The starting design is a 121-residue nanobody (VHH) modelled against a PDZ domain-containing protein from Euteleostomi.

Target sequence: MSKVIQKKNHWITKVNDCLVIRGACRELNVDLRGGAEHGEFAYIGQVREDAVVYQDGKLCEGELLLEVEGLPVSGLPLYDILNVIKFCKDPVRLKTVRQAGSLEFSPGIDMKPA

Starting binder: EVQLVESGGGVVQPGGSLRLSCAASGFTVSSYFMSWVRQAPGKGPEWVSSILSASGTGLYADSVKGRFTISRDNSKNTLYLQMNSLRPEDTALYYCARDINRDNLLESGVSSQGTLVTVSS

A model of the two together, with the target as the first chain:
């Protein structure tokens, strides 16, 4: 593979949709971390793989949390995001995106698209 | 002890506006996830809008987006719902509630009794 222009092109961001069932205890079994009160976007922390129940999709540690039930949550305080999740009925719909690393989302994308 | 008292309902023509108020006592409105729910005659409860406690961000059902605005006044400990461009299908008993969830709109521990909004020519 040629490394033409090292910092290569913009990458297609890979967005995941996930449905999580909490059940009677209403436990998500997925840590959420970050949030605006910490100067961060919210992201997926530890996933309790032996307890989490998915109806569809899967969550991986480190993914940025984009939406809860269609509500954009990037930039909200974590406290608010947790309340949105408490509000939801099962299954809880979470939209996430894998953060850069080997996935190569170009930082200078400048979001010109729109 | 903990109480929500709503007001502002009434009869209005299609296209009109109303503002509902919900005064809280026994707790601070800005510390809770507060919501408006409505129930039309012969139908089950329908979530209308909520306001997030920390950011104050409003959430809206699709049926009211762009027409209704939820807000709060912390100095008066009061929640509001501004309803514009009202339609006959908005006719319902409107009430406010604390800490609801979508599985059980009627089982919040704290809700008001409701104020009737009738949109009719």
């Amino acid at each position: 593979m040629s490394k033409v222009i090292q910092k290569k092109n913009h990458w297609i961001t890979k967005v995941n949709d996930c449905l999580v069932i909490r059940g009677a205890c209403r436990e998500l079994n997925v840590d959420l971390r970050g949030g605006a009160e910490h100067g961060e976007f919210a992201y997926i922390g530890q996933v309790r793989e032996d307890a989490v129940v998915y109806q569809d999709g899967k969550l991986c540690e480190g993914e940025l949390l984009l939406e809860v039930e269609g509500l954009p949550v990037s930039g909200l305080p974590l406290y608010d995001i947790l309340n949105v999740i408490k509000f939801c009925k099962d299954p809880v719909r979470l939209k996430t995106v894998r953060q850069a690393g080997s996935l190569e989302f170009s930082p200078g994308i400048d979001m010109k698209p729109a | 002890e903990v109480q929500l008292v709503e007001s502002g309902g009434g009869v209005v023509q299609p296209g009109g506006s109303l503002r509902l108020s919900c005064a809280a006592s026994g707790f601070t409105v800005s510390s809770y996830f507060m919501s408006w729910v409505r129930q039309a005659p012969g139908k089950g409860p329908e979530w209308v809008s909520s306001i997030l406690s920390a950011s104050g961000t409003g959430l809206y059902a699709d049926s009211v987006k762009g027409r209704f605005t939820i807000s709060r006044d912390n100095s008066k400990n009061t929640l509001y719902l501004q309803m514009n461009s009202l339609r006959p299908e908005d006719t319902a008993l409107y009430y406010c509630a604390r800490d609801i969830n979508r599985d059980n709109l009627l089982e919040s521990g704290v809700s008001s009794q409701g104020t009737l909004v009738t949109v009719s020519s």

The binder sits against a target helix and nearby loops. Binder F33, W47, I100, N101 and R102 gather around target F87, while binder L52 rests on target D80 and V84. Binder A54 and S55 hydrogen-bond to target D80, and binder D103 forms a salt bridge with target R26.

Numbering is sequential along each chain, with no antibody scheme applied, and residues belong to the binder unless marked as the target's. Every structure and outcome here is computed and lacks experimental confirmation.

## Mutant 1

Q: What is the expected binding outcome of R102P?

A: Probably improved binding, making this the running best. R102 touches target F87 and K89 and shares a backbone hydrogen bond with that F87. Proline gives up the bond and lies against target K86 and F87, while S53 gains contact with target Y79. The rigid ring may steady the binder's loop.

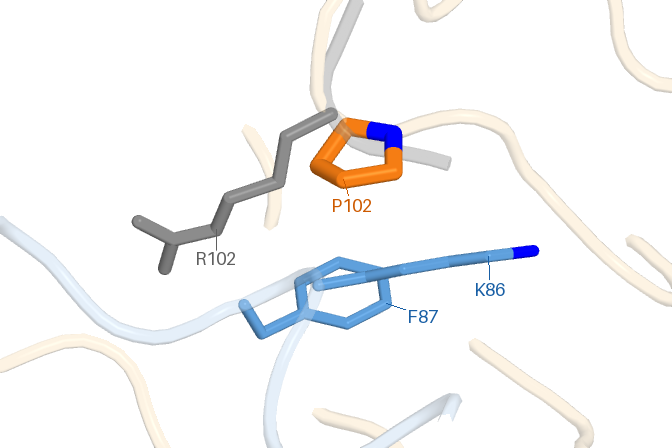
R102P near target K86 and F87, with the old binder overlaid on the new pose (old side chain gray, new orange, target blue). Here and below, any dashes link polar atoms that lie close in one sampled model; some don't hold up in repeat predictions, and the text doesn't count them.

## Mutant 2

Q: Is F33K bad news for predicted binding?

A: Yes, very bad news. F33 lies against target Y79, N83 and F87, with a backbone hydrogen bond to the tyrosine. With lysine, the binder cannot be placed reliably. A flexible, charged chain probably substitutes poorly for a ring among aromatic neighbours.

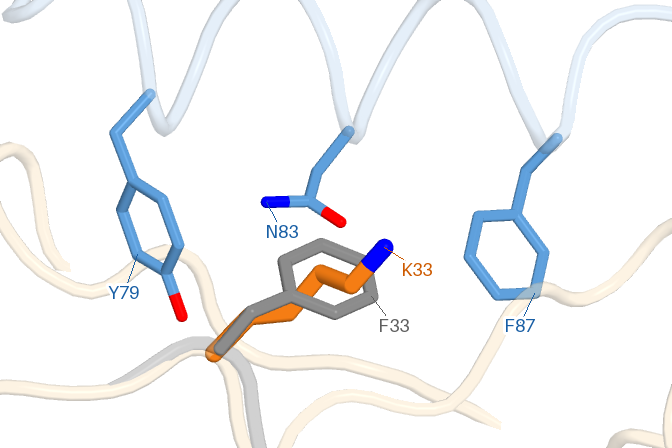
F33K overlaid on the earlier pose, with target Y79, N83 and F87.

## Mutant 3

Q: Does L52F weaken predicted binding?

A: Yes, greatly. Leucine fits against target D80 and V84, whereas phenylalanine yields no trustworthy arrangement of the complex. Both are hydrophobic, so size or shape is the likely problem.

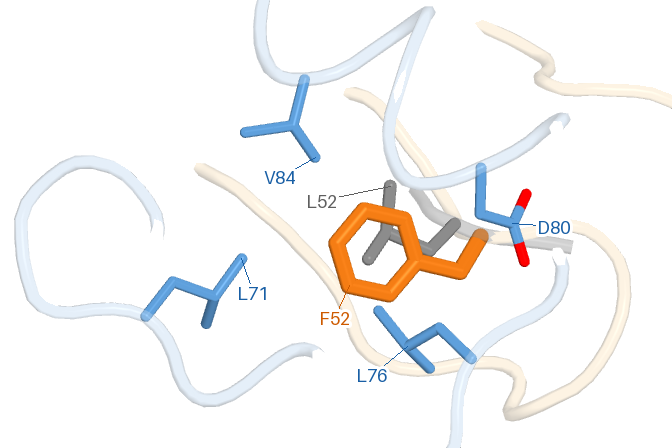
L52F beside target L71, L76, D80 and V84.

## Mutant 4

Q: In the model, does P102L tighten or loosen the complex?

A: It loosens it. Leucine touches target K86 and F87 just as proline does, but the salt bridge from D103 to target R26 disappears. This suggests that proline contributes loop shape as well as a nonpolar surface.

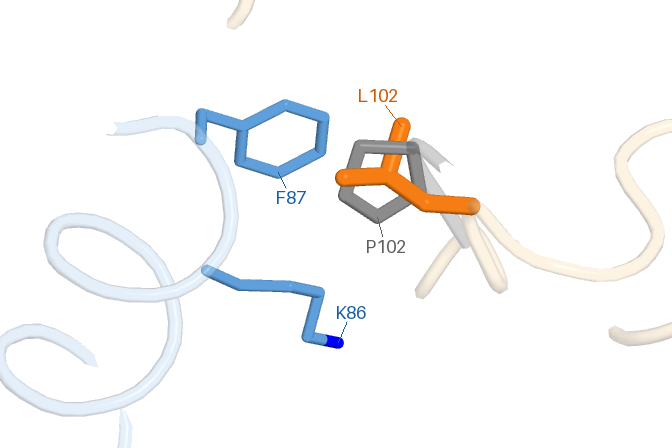
P102L beside target K86 and F87.

## Mutant 5

Q: Does T57N impair predicted binding?

A: No, it stays about the same, and the mutation is not kept. Threonine only grazes target L71, and asparagine meets it more fully. D62 also gains a salt bridge with target K89, and D99 a contact with target Y79, yet these additions bring no clear benefit.

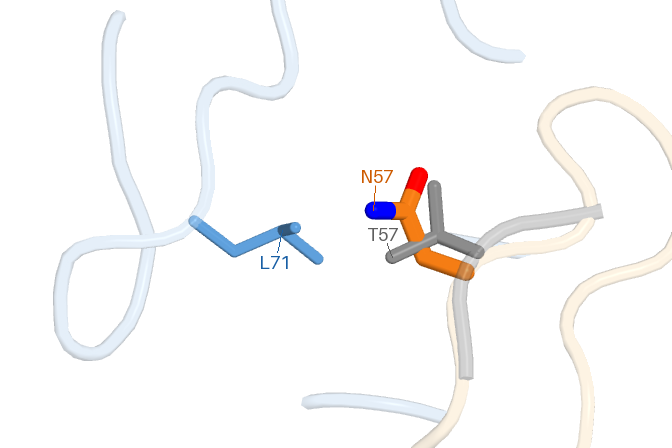
T57N beside target L71.

## Mutant 6

Q: What is the expected effect of D103E on binding?

A: Probably little change, so D103 stays. Both acids touch target R26 and form a salt bridge with it, which suggests that this pairing tolerates a slightly longer side chain.

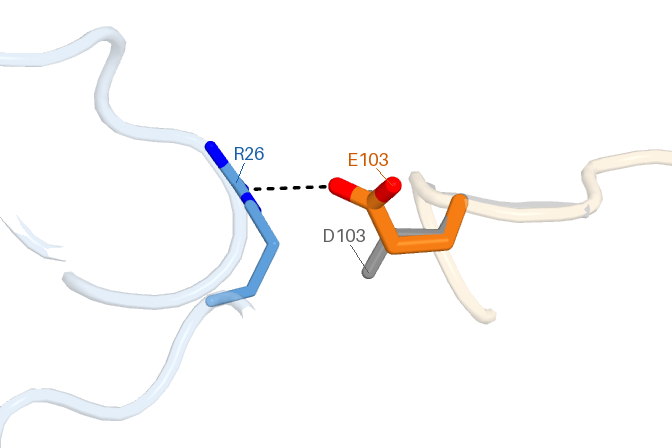
D103E beside target R26.

## Mutant 7

Q: Is I100A bad news for modelled binding?

A: No, it is good news, and R102P+I100A becomes the running best. Isoleucine presses against target F87, while alanine hardly reaches it. Reduced contact does not itself explain the gain, though a smaller side chain may let the loop settle more comfortably.

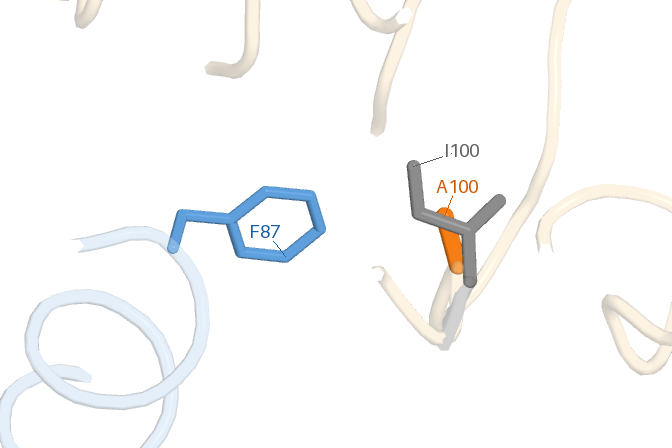
I100A beside target F87.

## Mutant 8

Q: Does N101G weaken binding in the model?

A: Yes, severely. In the running best, N101 has no consistent target contact, and glycine merely brushes target F87. Elsewhere, L59 loses target V84 and P102 loses target K86. Glycine's flexibility may unsettle the loop, so even a residue without steady contacts can matter.

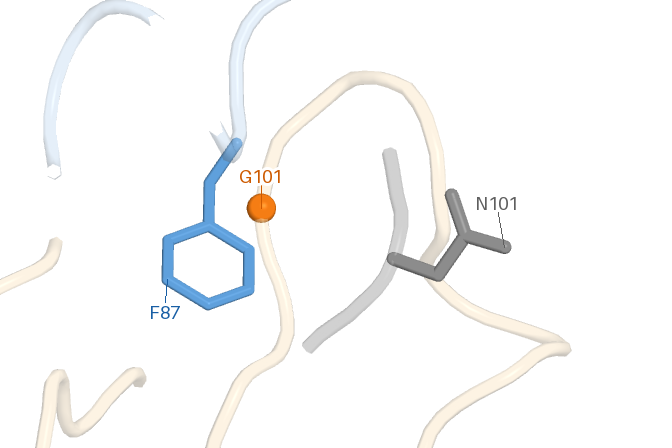
N101G near target F87, with the old binder overlaid on the new pose.

## Mutant 9

Q: Does D99V tighten or loosen the modelled complex?

A: It loosens it greatly. Valine trades aspartate's hydrogen bond to target Y79 for contact with target N83 and F87. P102 leaves target K86 and F87, L52 shifts from target V84 to L76, and F33 and L59 gain target V84 and L71, respectively. The new nonpolar contacts apparently cannot replace what the acid provides.

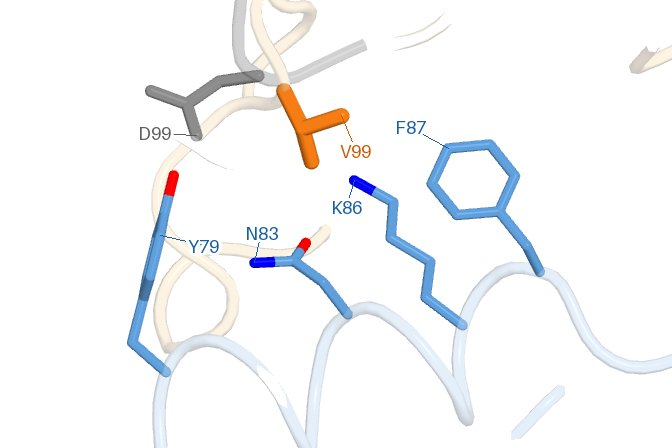
D99V among target Y79, N83, K86 and F87.

## Mutant 10

Q: Is F33Q predicted to impair binding?

A: Yes, heavily. The ring that spans target Y79, N83 and F87 is gone, and no dependable pose emerges. Neutral glutamine fails as lysine does, pointing to the missing aromatic surface as the shared cause.

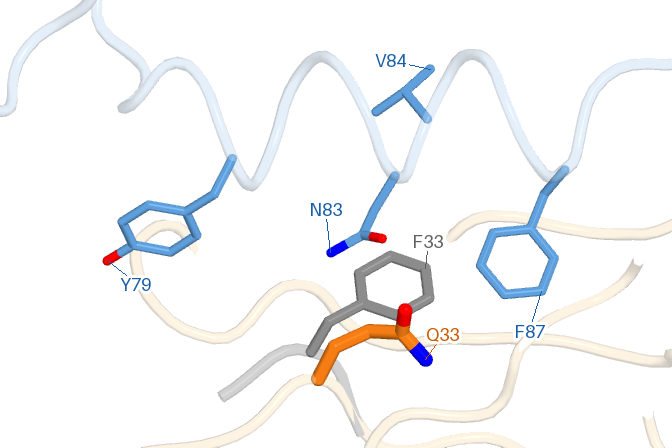
F33Q among target Y79, N83, V84 and F87.

## Mutant 11

Q: What binding outcome is expected from S35D?

A: Probably much weaker binding. Serine skims target F87, while aspartate sits against the ring, a likely poor place for a charge. D99 loses its hydrogen bond to target Y79, P102 loses target K86, and L52 moves from target V84 to L76. New F33 contacts with target D80 and V84 do not compensate.

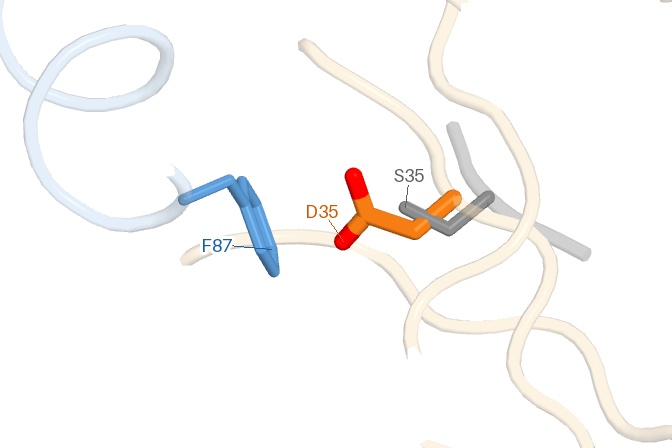
S35D beside target F87.

## Mutant 12

Q: Is P102R bad news for predicted affinity?

A: Yes, it falls steeply. Restoring the original arginine, now alongside A100, removes this position's contacts with target K86 and F87 and puts a positive charge near target R26. Repulsion may add to the cost of losing proline's rigidity.

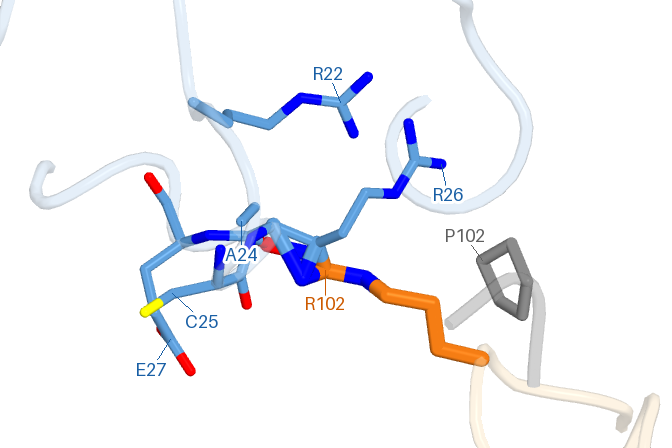
P102R near target R22, A24, C25, R26 and E27, with the old binder overlaid on the new pose.

## Mutant 13

Q: Does D99E weaken computed binding?

A: No, it looks largely unaffected, and D99 stays. Glutamate makes a backbone hydrogen bond to aspartate's partner, target Y79, touches target N83 and F87, and forms a salt bridge with target K86. F33 gains target D80 and V84, while L52 shifts and P102 loses its contacts as in D99V. Glutamate's polar interactions may offset losses that valine cannot.

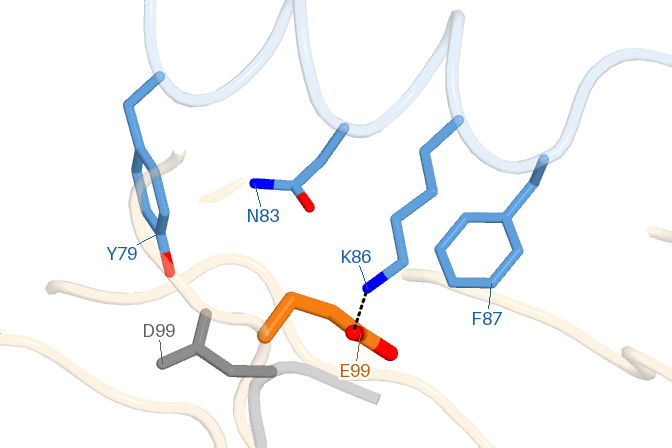
D99E among target Y79, N83, K86 and F87.

## Mutant 14

Q: In the model, does S53T tighten or loosen the complex?

A: Neither to any clear degree, so S53 stays. Threonine preserves serine's contact with target Y79 and its backbone and side-chain hydrogen bonds to target D80, and also leans on that aspartate. The shared hydroxyl probably explains the tolerance.

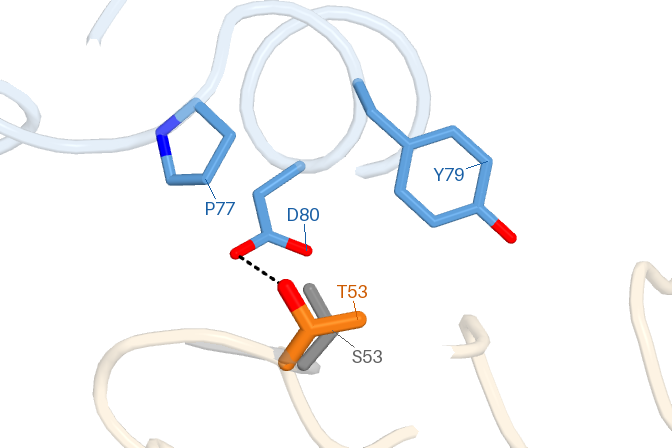
S53T beside target P77, Y79 and D80.

## Mutant 15

Q: Does L59E impair modelled binding?

A: Yes, badly. Leucine rests on target V84, whereas glutamate loses that contact and scarcely reaches target L71. This hydrophobic patch probably offers a carboxylate little in return for shedding water.

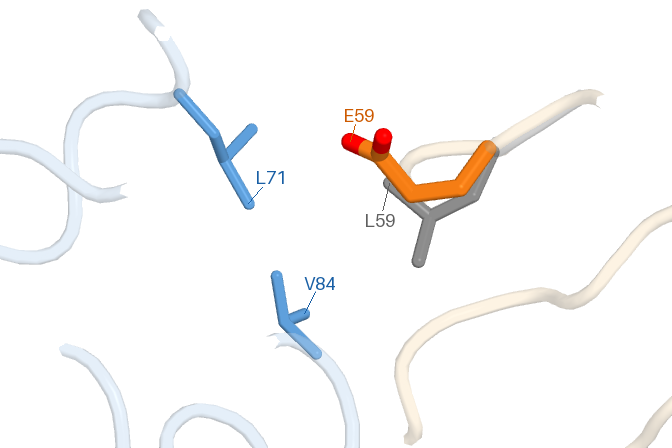
L59E beside target L71 and V84.

## Mutant 16

Q: What is the expected binding outcome of L52N?

A: Probably greatly diminished binding. Asparagine keeps leucine's contact with target D80 but loses target V84, which F33 now touches. Taken with L52F, this suggests that the position needs both nonpolar character and a leucine-like shape.

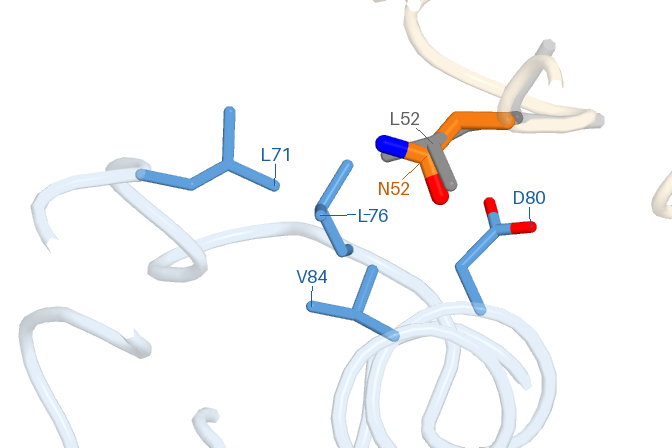
L52N beside target L71, L76, D80 and V84.

## Mutant 17

Q: Does S53Y weaken predicted binding?

A: Yes, it does. Tyrosine touches target P77, Y79 and D80 and keeps the backbone hydrogen bond to that aspartate, but loses serine's side-chain bond. L105 gains target F87, while D103 loses its salt bridge with target R26. The large ring probably carries its hydroxyl too far out to replace serine's.

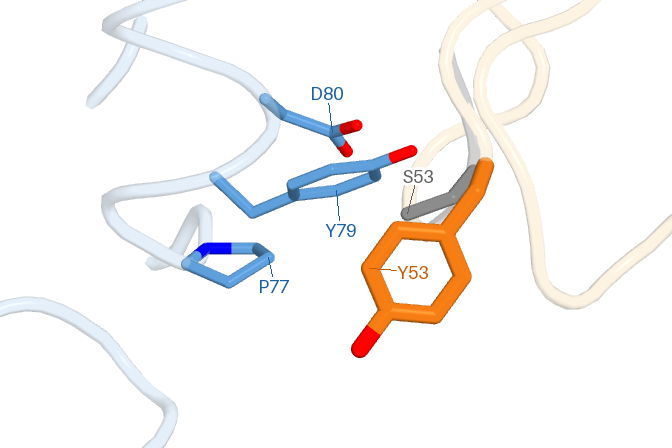
S53Y beside target P77, Y79 and D80.

## Mutant 18

Q: Does P102M tighten or loosen the computed complex?

A: It loosens it sharply. Methionine keeps proline's contact with target F87 but exchanges target K86 for R26. As with leucine and arginine, a longer, more flexible residue seems unable to hold the loop as proline does.

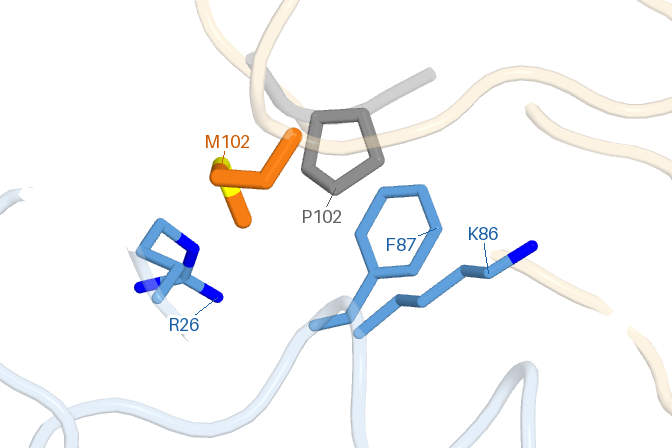
P102M among target R26, K86 and F87.

## The resulting design

The overall best is R102P+I100A. Its predicted binding is far better than that of the starting design, although confidence in its modelled interface is only moderate.

Final binder: EVQLVESGGGVVQPGGSLRLSCAASGFTVSSYFMSWVRQAPGKGPEWVSSILSASGTGLYADSVKGRFTISRDNSKNTLYLQMNSLRPEDTALYYCARDANPDNLLESGVSSQGTLVTVSS

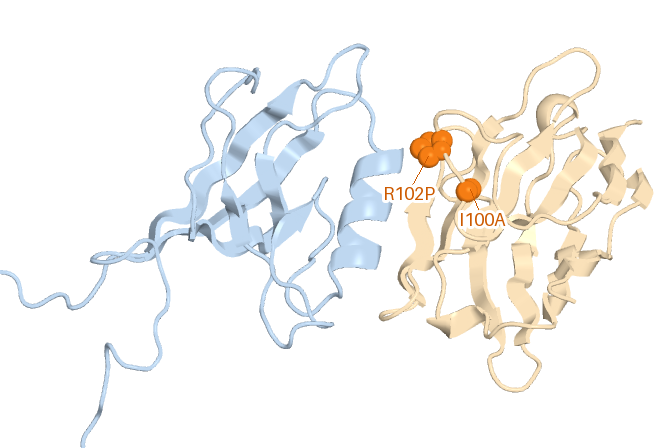
The whole final complex, with the target pale blue, the binder pale orange and the side chains from R102P+I100A as orange spheres.

## What this target wants

The predictions favor nonpolar cover for the target helix. Aromatic F33 spans target Y79, N83 and F87, joined at that F87 by W47, which is untested. Leucines at binder positions 52 and 59 cover target V84. In the binder's loop, the preferred residues are rigid proline at 102, against target K86 and F87, and small alanine at 100.

The favored polar groups are a small hydroxyl side chain at 53 for target D80, an acid at 99 near target Y79, and an acid at 103 for target R26, though only acids are compared there.

The predictions argue against lysine or glutamine at 33, acids at 35 or 59, a bulkier or polar residue at 52, a large ring at 53, valine at 99, glycine at 101 and long, flexible side chains at 102.